# Redesigning a nanobody against a DUF4166 domain-containing protein from Aliamphritea

Target, numbered from its first residue: MNTDNSQPVFSHIFAEQWPQLPAVMHKHYLNRPYSNDHTRVTGTINVWCARPLKLIAGLLWRLKGIPPHSETHVPITVDFYSSAHNNHFRFERTFRFKNRPQYRFVSAMEPIKDNLMIERMSGHIGWLLRYSWENRKVKLKHHGYAVCLGKLRIPLPVTWLIGKGYAEEWALDENRFAMCMHISHPWWGKLYQYEGEFMISQLPDTAGIKGSVNL

Starting nanobody, numbered the same way: QVQLVESGGGSVQPGGSLRLSCVVSGYISSILAVGWFRQVPGKGLEWVSGIITDLGFTYYADSVKGRFTISQDNAKNTVYLQMNSLKPEDTAMYYCAANRYGSMAISDFEYWGKGTQVTVSS

Modelled complex:
Amino acid sequence: MNTDNSQPVFSHIFAEQWPQLPAVMHKHYLNRPYSNDHTRVTGTINVWCARPLKLIAGLLWRLKGIPPHSETHVPITVDFYSSAHNNHFRFERTFRFKNRPQYRFVSAMEPIKDNLMIERMSGHIGWLLRYSWENRKVKLKHHGYAVCLGKLRIPLPVTWLIGKGYAEEWALDENRFAMCMHISHPWWGKLYQYEGEFMISQLPDTAGIKGSVNL
Amino acid sequence: QVQLVESGGGSVQPGGSLRLSCVVSGYISSILAVGWFRQVPGKGLEWVSGIITDLGFTYYADSVKGRFTISQDNAKNTVYLQMNSLKPEDTAMYYCAANRYGSMAISDFEYWGKGTQVTVSS
Repeated sequence: MNTDNSQPVFSHIFAEQWPQLPAVMHKHYLNRPYSNDHTRVTGTINVWCARPLKLIAGLLWRLKGIPPHSETHVPITVDFYSSAHNNHFRFERTFRFKNRPQYRFVSAMEPIKDNLMIERMSGHIGWLLRYSWENRKVKLKHHGYAVCLGKLRIPLPVTWLIGKGYAEEWALDENRFAMCMHISHPWWGKLYQYEGEFMISQLPDTAGIKGSVNL
Repeated sequence: QVQLVESGGGSVQPGGSLRLSCVVSGYISSILAVGWFRQVPGKGLEWVSGIITDLGFTYYADSVKGRFTISQDNAKNTVYLQMNSLKPEDTAMYYCAANRYGSMAISDFEYWGKGTQVTVSS
């Protein structure tokens, strides 16, 4: 529940840890709720997708919008758009694969409670994840899947079938950060992974925001 | 090369006010966070307040929220801590500190001033 629209949504997600984050993470997570804030990061990633699963798992993973390709040094742009009408975000990831058409992966994220977020791709299934600041990394830990029906979020016990996601991010300097992400299956191990470095290329227009942040 | 000089400490009665100043000099363009810490003899450092210099975000420990206000004057390269409604437990040596990371974690603070004493007693 967000009670202060003048402060970043993630200041409430990280709570008492928010002040401890380095500068690049404050910039990366700067978007306010109920605003037209736009943050952009750009970088390059190495993407890996398990070969035996490319044909079979590709259909399953396309329901979640993740591109089922392996390629190194893929240029990527990530845009975070706030909404003027709520506290949700639109994530637009643009992958520029060398020998394929540009691929846009679009998802929506919303705060649920405390440090719990849900990320929903096209369709009604969302990935529940928790954010934390641990060992100088932002960690995004799997918290299950849910079916989103209007206001209802019904737990969907399919982790052993789909696998679980994990991501971590860490600062490189005041404007760059690195990340890695993987999806792991209990039987087959890693099914999908990307890793790379990003730079803050655009921040919201928050000039003049001064004063206390209640955490 | 970065130097911090605190001033404005002193003695006041409970309920009084003091304004601490921290003048930052040297390679100040690399400083992303400035914080105030305090130490009572025999106890460890306690983070009091901090400011992210380029974003202007301010942070306060629960023990001082509503009583202390941190601000900056970029023209003077100075960070202020306005301390109102002072209590005897606010008695401590107050230190200004700065870092290049933009973090309020005590382990990230690289540059420290020498401190200024604040005493609150009846």

Every structure and every binding outcome described here is computed by a structure prediction model; none has been measured in an assay.

## 1. L55I

Leu55 sits in the nanobody's CDR2 and packs against the target's Leu30, a loop residue. The replacement keeps the side chain greasy and the same size but moves its branch point closer to the backbone.

Per the run, L55I appears to compromise predicted binding severely, so the starting design remains the running best. The model gives no trustworthy placement for Ile55, and its contacts can't be read. Since size and polarity are unchanged, the altered shape is the likeliest culprit.

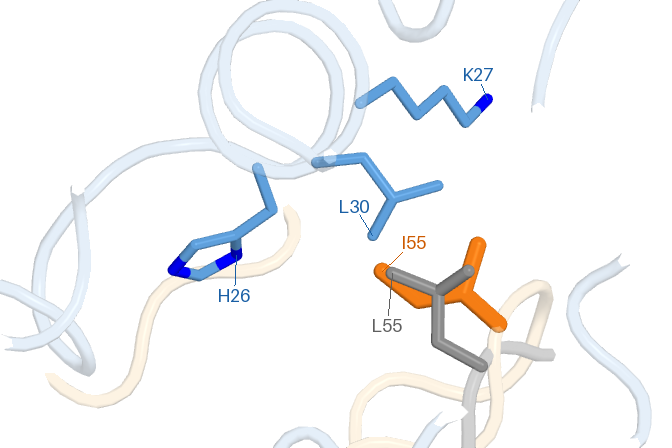
Close-up of L55I, with the old side chain in gray, the new one in orange and target residues His26, Lys27 and Leu30 in blue. In every panel, a dashed line is a polar contact in that particular model; the text goes by what most predictions agree on, which may be fewer bonds.

## 2. I52L

Ile52, also in CDR2, packs on His26 in a target helix. Leucine again preserves size and greasiness while changing the branching.

For the I52L mutant, the interface with the target is predicted to bind far worse, and the starting design stays in front. No reliable pose emerges, so the contacts don't explain the drop; a shape mismatch near His26 is only a possibility.

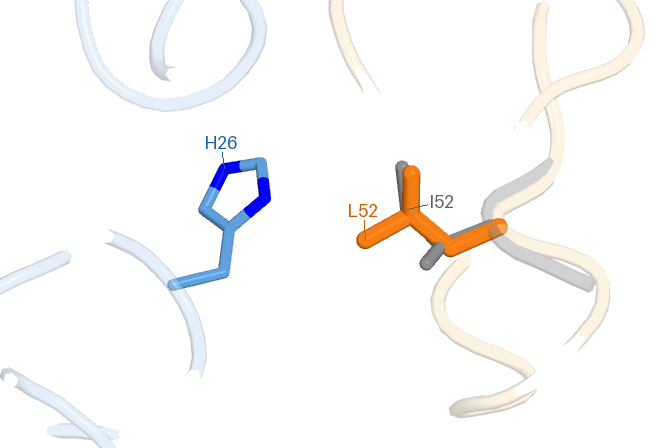
Close-up of I52L, the variant laid onto the earlier design's pose, with target residue His26.

## 3. I28T, L55V and Y101L

Three replacements arrive together. Ile28 in CDR1 has no steady contact with the target. Leu55 packs on Leu30. Tyr101 in CDR3 makes a backbone-to-backbone hydrogen bond with the target's Ala23.

Regarding the target, this triple mutant is predicted to be a much worse binder than the running best, which is still the starting design. The modelled interface is too uncertain to interpret, and the blame can't be divided among the three. Val55 is shorter than leucine, so weaker packing on Leu30 may contribute.

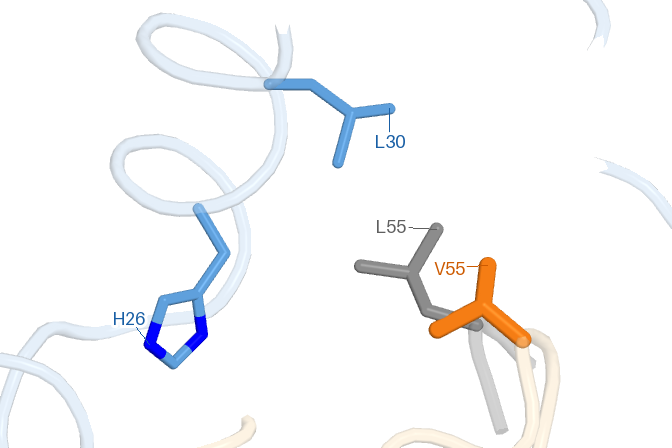
Close-up of L55V, the variant laid onto the earlier design's pose, with target residues His26 and Leu30.

## 4. I28T, F57L and M104L

I28T appears again, now with two other changes. Phe57 in CDR2 packs on Leu30 and Ile209, both in target loops. Met104 in CDR3 packs on Pro19 and shares a backbone-to-backbone hydrogen bond with it.

As a variant of the running best, this combination is predicted to be a far weaker binder of the target, and none of its edits is kept. The new contacts can't be assigned with confidence. Losing the aromatic ring at 57 could plausibly hurt, but the trio doesn't isolate it.

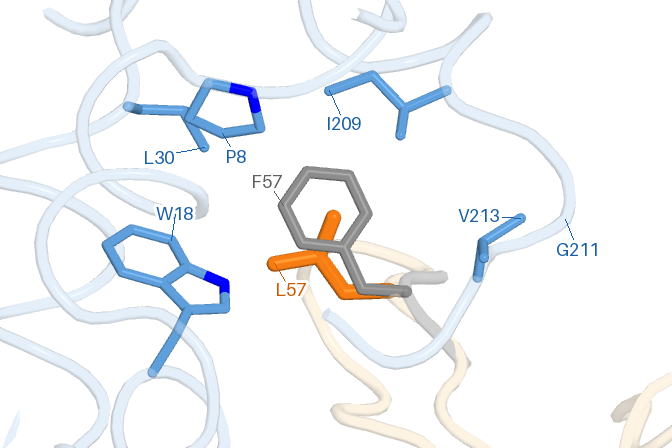
Close-up of F57L, with target residues Pro8, Trp18, Leu30, Ile209, Gly211 and Val213.

## 5. F57D

Here Phe57 changes alone, from a large aromatic side chain to a small, negatively charged one, in the place where phenylalanine packs on Leu30 and Ile209.

Per the run, F57D appears to compromise predicted binding heavily; the starting design is retained. The model offers no dependable pose, but the likely reason is simple: a charged group is a poor partner for two greasy residues.

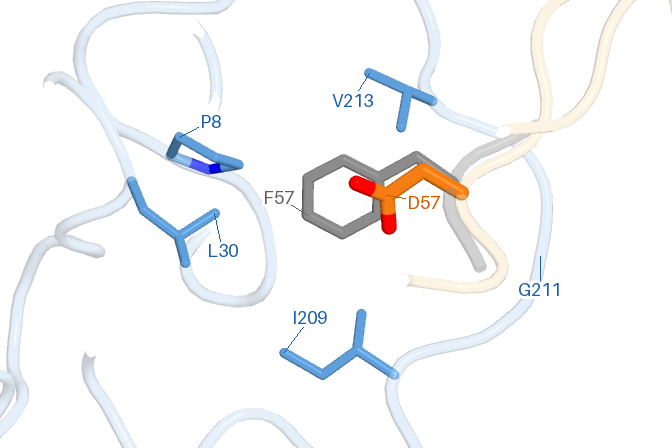
Close-up of F57D, the variant laid onto the earlier design's pose, with target residues Pro8, Leu30, Ile209, Gly211 and Val213.

## 6. S103T

Ser103 in CDR3 uses its side chain to hydrogen-bond to the backbone of the target's Gln20. Threonine keeps the hydroxyl and adds a methyl group.

For the S103T mutant, the interface is predicted to bind far worse, leaving the running best unchanged. Whether the hydrogen bond survives is unclear, because the pose isn't reliable. As the hydroxyl is still present, the added bulk is the more likely problem.

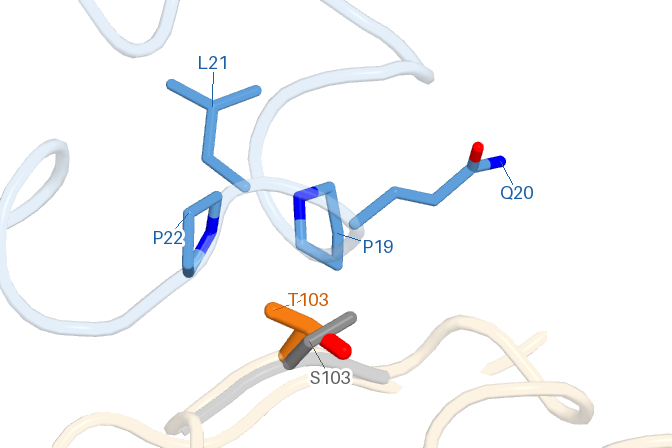
Close-up of S103T, the variant laid onto the earlier design's pose, with target residues Pro19, Gln20, Leu21 and Pro22.

## 7. Y59F

Tyr59 in CDR2 hydrogen-bonds to Trp18 and packs on Trp18 and Pro19, all at the start of a target helix. Phenylalanine keeps the ring but drops the hydroxyl.

Regarding the target, the Y59F mutant is predicted to be a worse binder than the running best, by a plain margin, and Tyr59 stays. The remaining contacts can't be read with confidence. Loss of the hydroxyl's hydrogen bonding is a reasonable inference.

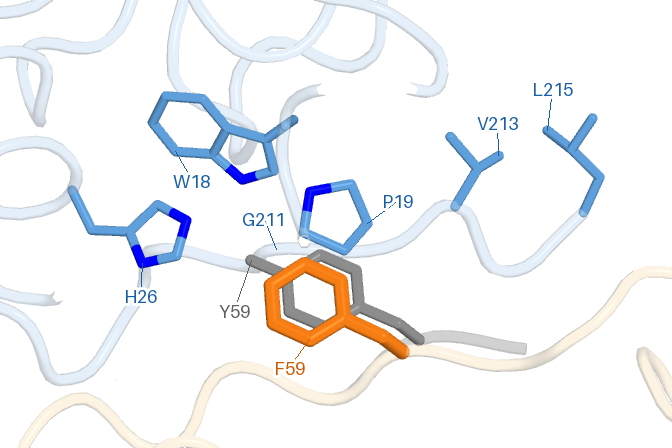
Close-up of Y59F, with target residues Trp18, Pro19, His26, Gly211, Val213 and Leu215.

## 8. I28T, D54F and M104L

I28T and M104L are now paired with D54F. Asp54, in CDR2, makes only marginal contact with the target's Lys27. Ile28 still touches nothing steadily, and Met104 has its packing and backbone hydrogen bond with Pro19.

As a variant of the running best, this triple mutant is predicted to be a far stronger binder of the target. All three edits are carried forward. Phe54 now packs on Ala23 and Lys27, Leu104 preserves both interactions with Pro19, and Thr28 remains without steady contact. The new aromatic packing is the clearest gain, though the edits aren't tested separately.

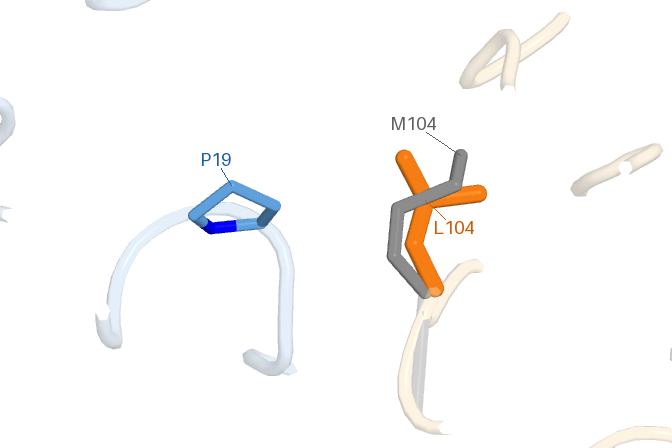
Close-up of M104L, with target residue Pro19.

## 9. F57V, Y59W and S103L

In the new running best, Phe57 packs on Leu30, Ile209, Lys210 and Gly211. Tyr59 hydrogen-bonds to Trp18 and packs on Trp18, Pro19, Gly211 and Ser212. Ser103 still hydrogen-bonds to Gln20's backbone. All three change at once.

Per the run, F57V, Y59W and S103L together appear to compromise predicted binding greatly, and the triple mutant from trial 8 stays in place. No confident interface is available to separate their effects. One certain chemical loss is at 103, where leucine has no hydroxyl for the hydrogen bond.

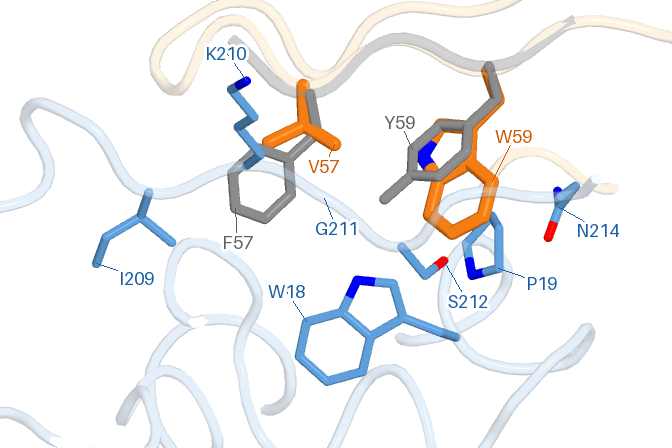
Close-up of Y59W and F57V, the variant laid onto the earlier design's pose, with target residues Trp18, Pro19, Ile209, Lys210, Gly211, Ser212 and Asn214.

## 10. I52L, F57Y and Y59R

All three positions lie in CDR2. Ile52 packs on His26, while Phe57 and Tyr59 cover the same broad loop and helix surface as before. Tyrosine adds a hydroxyl at 57; arginine swaps an aromatic ring for a positive charge at 59.

For this triple mutant, the interface is predicted to bind far worse, so nothing is adopted. Its contacts are not confidently resolved. Arginine's lost aromaticity may matter, but the result belongs to the group.

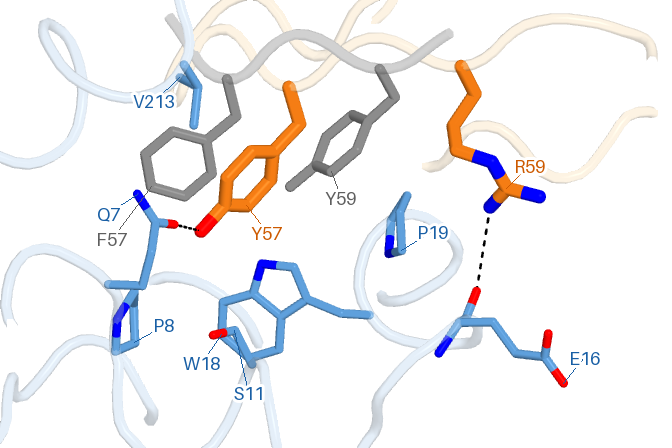
Close-up of F57Y and Y59R, with target residues Gln7, Pro8, Ser11, Glu16, Trp18, Pro19 and Val213.

## 11. Y59I

Tyr59 is replaced alone, putting a smaller, purely greasy side chain where tyrosine both packs and hydrogen-bonds to Trp18.

Regarding the target, the Y59I mutant is predicted to be a much worse binder than the running best, which keeps its tyrosine. The pose is again unreliable. Isoleucine has neither a ring nor a hydroxyl, and either loss could account for the decline.

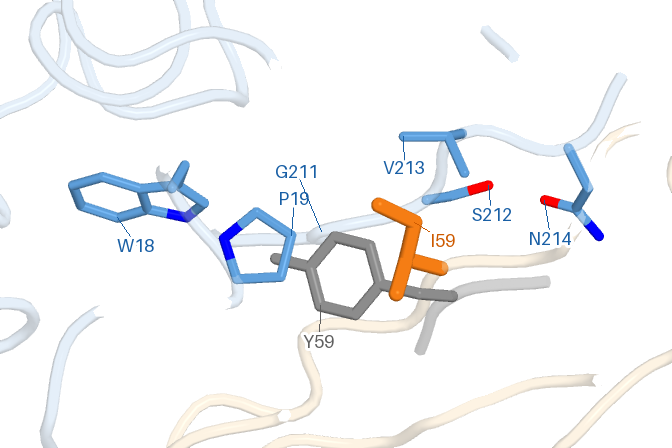
Close-up of Y59I, with target residues Trp18, Pro19, Gly211, Ser212, Val213 and Asn214.

## 12. I52L

This replacement is now tested alone in the background containing Thr28, Phe54 and Leu104. Ile52 packs on His26.

As a variant of the running best, I52L is predicted to be a stronger binder of the target, by a plain margin, and Leu52 is carried forward. It keeps the contact with His26, and neighboring Phe54 now packs there too. The same edit fares badly in the starting design, so its value seems to depend on the surrounding residues.

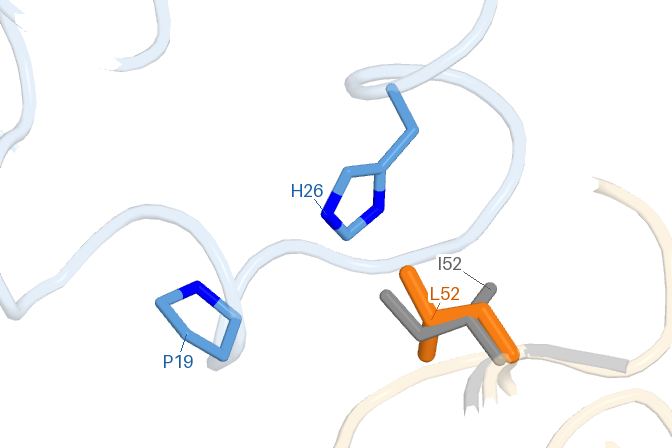
Close-up of I52L, with target residues Pro19 and His26.

## 13. L104Y

Leu104 packs on Pro19 and forms a backbone-to-backbone hydrogen bond with it. Tyrosine is larger, aromatic and partly polar.

Per the run, L104Y appears to compromise predicted binding severely, so Leu104 stays. No new contacts can be stated confidently. Tyrosine's extra bulk is the probable difficulty, given that both methionine and leucine are modelled against Pro19.

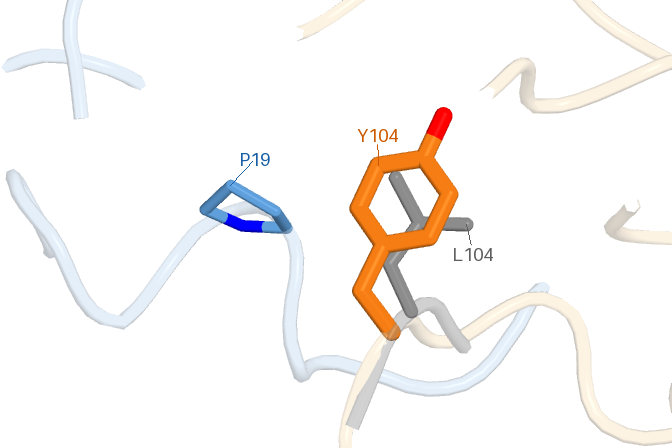
Close-up of L104Y, with target residue Pro19.

## 14. D108E

Asp108 in CDR3 forms a salt bridge with the target's Arg136. Glutamate has the same charge on a side chain one carbon longer.

For the D108E mutant, the interface is predicted to bind better, a plain gain, and Glu108 joins the running best. The salt bridge remains, while Tyr101 now packs on Pro22 and Arg136. The longer acid may suit this arrangement better.

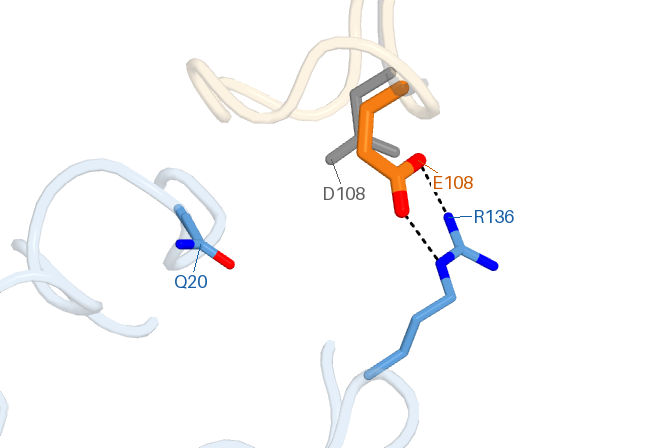
Close-up of D108E, with target residues Gln20 and Arg136.

## 15. F57L

Phe57 packs on Leu30, Ile209, Lys210 and Gly211. The replacement is now tried by itself.

Regarding the target, the F57L mutant is predicted to be a worse binder than the running best, plainly so, and Phe57 is retained. Leu57 still packs on Ile209 and Lys210 but loses Leu30 and Gly211. A smaller side chain without a ring probably covers less of this surface.

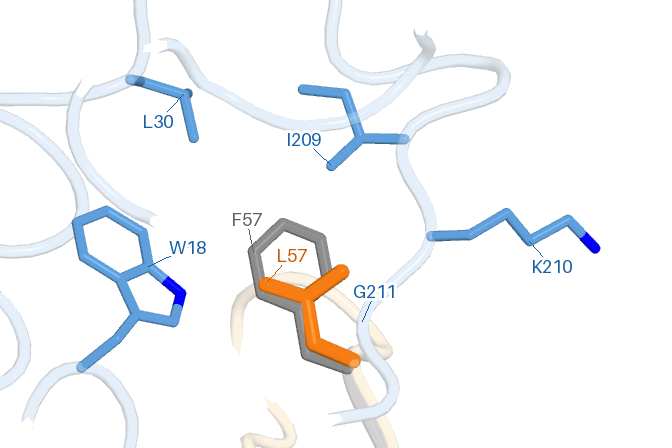
Close-up of F57L, with target residues Trp18, Leu30, Ile209, Lys210 and Gly211.

## 16. Y59T

Tyr59 now hydrogen-bonds to Trp18 and, through its side chain, to Gly211's backbone; it also packs on Trp18, Pro19 and Gly211. Threonine retains a hydroxyl but is much smaller.

As a variant of the running best, Y59T is predicted to be a far weaker binder of the target, and it is set aside. Only packing on Pro19 remains. A hydroxyl without the aromatic bulk appears insufficient.

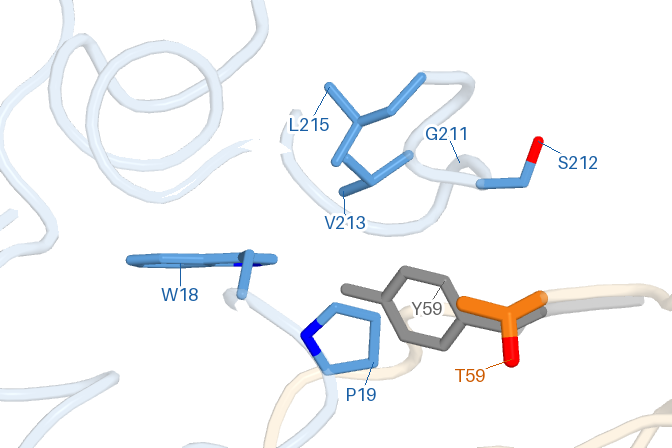
Close-up of Y59T, with target residues Trp18, Pro19, Gly211, Ser212, Val213 and Leu215.

## 17. Y101L

Tyr101 packs on Pro22 and Arg136 and shares a backbone-to-backbone hydrogen bond with Ala23. Leucine removes the aromatic ring and hydroxyl.

Per the run, Y101L alone appears to compromise predicted binding, by a plain margin, so Tyr101 stays. Leu101 keeps the Pro22 packing and the backbone bond but loses Arg136, consistent with its smaller reach.

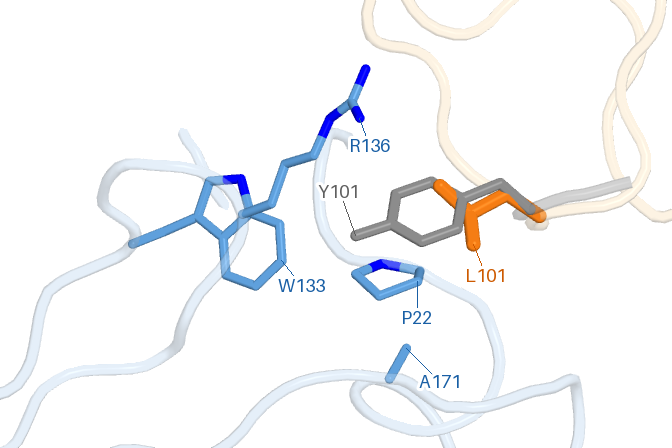
Close-up of Y101L, with target residues Pro22, Trp133, Arg136 and Ala171.

## The final design

The overall best is the D108E mutant from trial 14, which carries I28T, I52L, D54F, M104L and D108E. It is predicted to bind far better than the starting design, through a confidently modelled interface.

Final nanobody: QVQLVESGGGSVQPGGSLRLSCVVSGYTSSILAVGWFRQVPGKGLEWVSGILTFLGFTYYADSVKGRFTISQDNAKNTVYLQMNSLKPEDTAMYYCAANRYGSLAISEFEYWGKGTQVTVSS

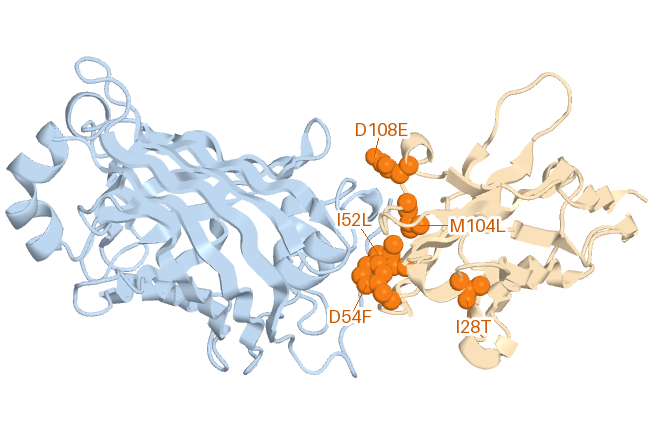
The whole final complex, with the target in pale blue, the nanobody in pale orange and the side chains that differ from the start as orange spheres.

## What this target wants from a binder

The predictions favor a broad, greasy and aromatic CDR2. Position 57 wants phenylalanine: leucine and aspartate each fare worse alone, while valine and tyrosine appear only in losing combinations. Position 59 wants tyrosine, with both its ring and its hydroxyl; phenylalanine, isoleucine and threonine all fall short. Leucine is favored at 55 against Leu30. Phenylalanine at 54 looks valuable beside Ala23, His26 and Lys27, although its arrival with two other edits leaves its own share unproven. Leucine at 52 is favored only once the background has changed.

In CDR3, the predictions favor a small serine at 103 for Gln20's backbone, tyrosine at 101 near Pro22 and Arg136, and an acid at 108 for Arg136, with glutamate preferred to aspartate. Leucine works at 104 against Pro19, but its advantage over methionine is not isolated. Position 28 makes no steady contact, so threonine's contribution there is unknown.

What to avoid is a charge at 57, the loss of tyrosine at 59, added bulk at 103 or tyrosine at 104. Even a conservative swap deserves its own test, and a failed one may merit another after its neighbors change.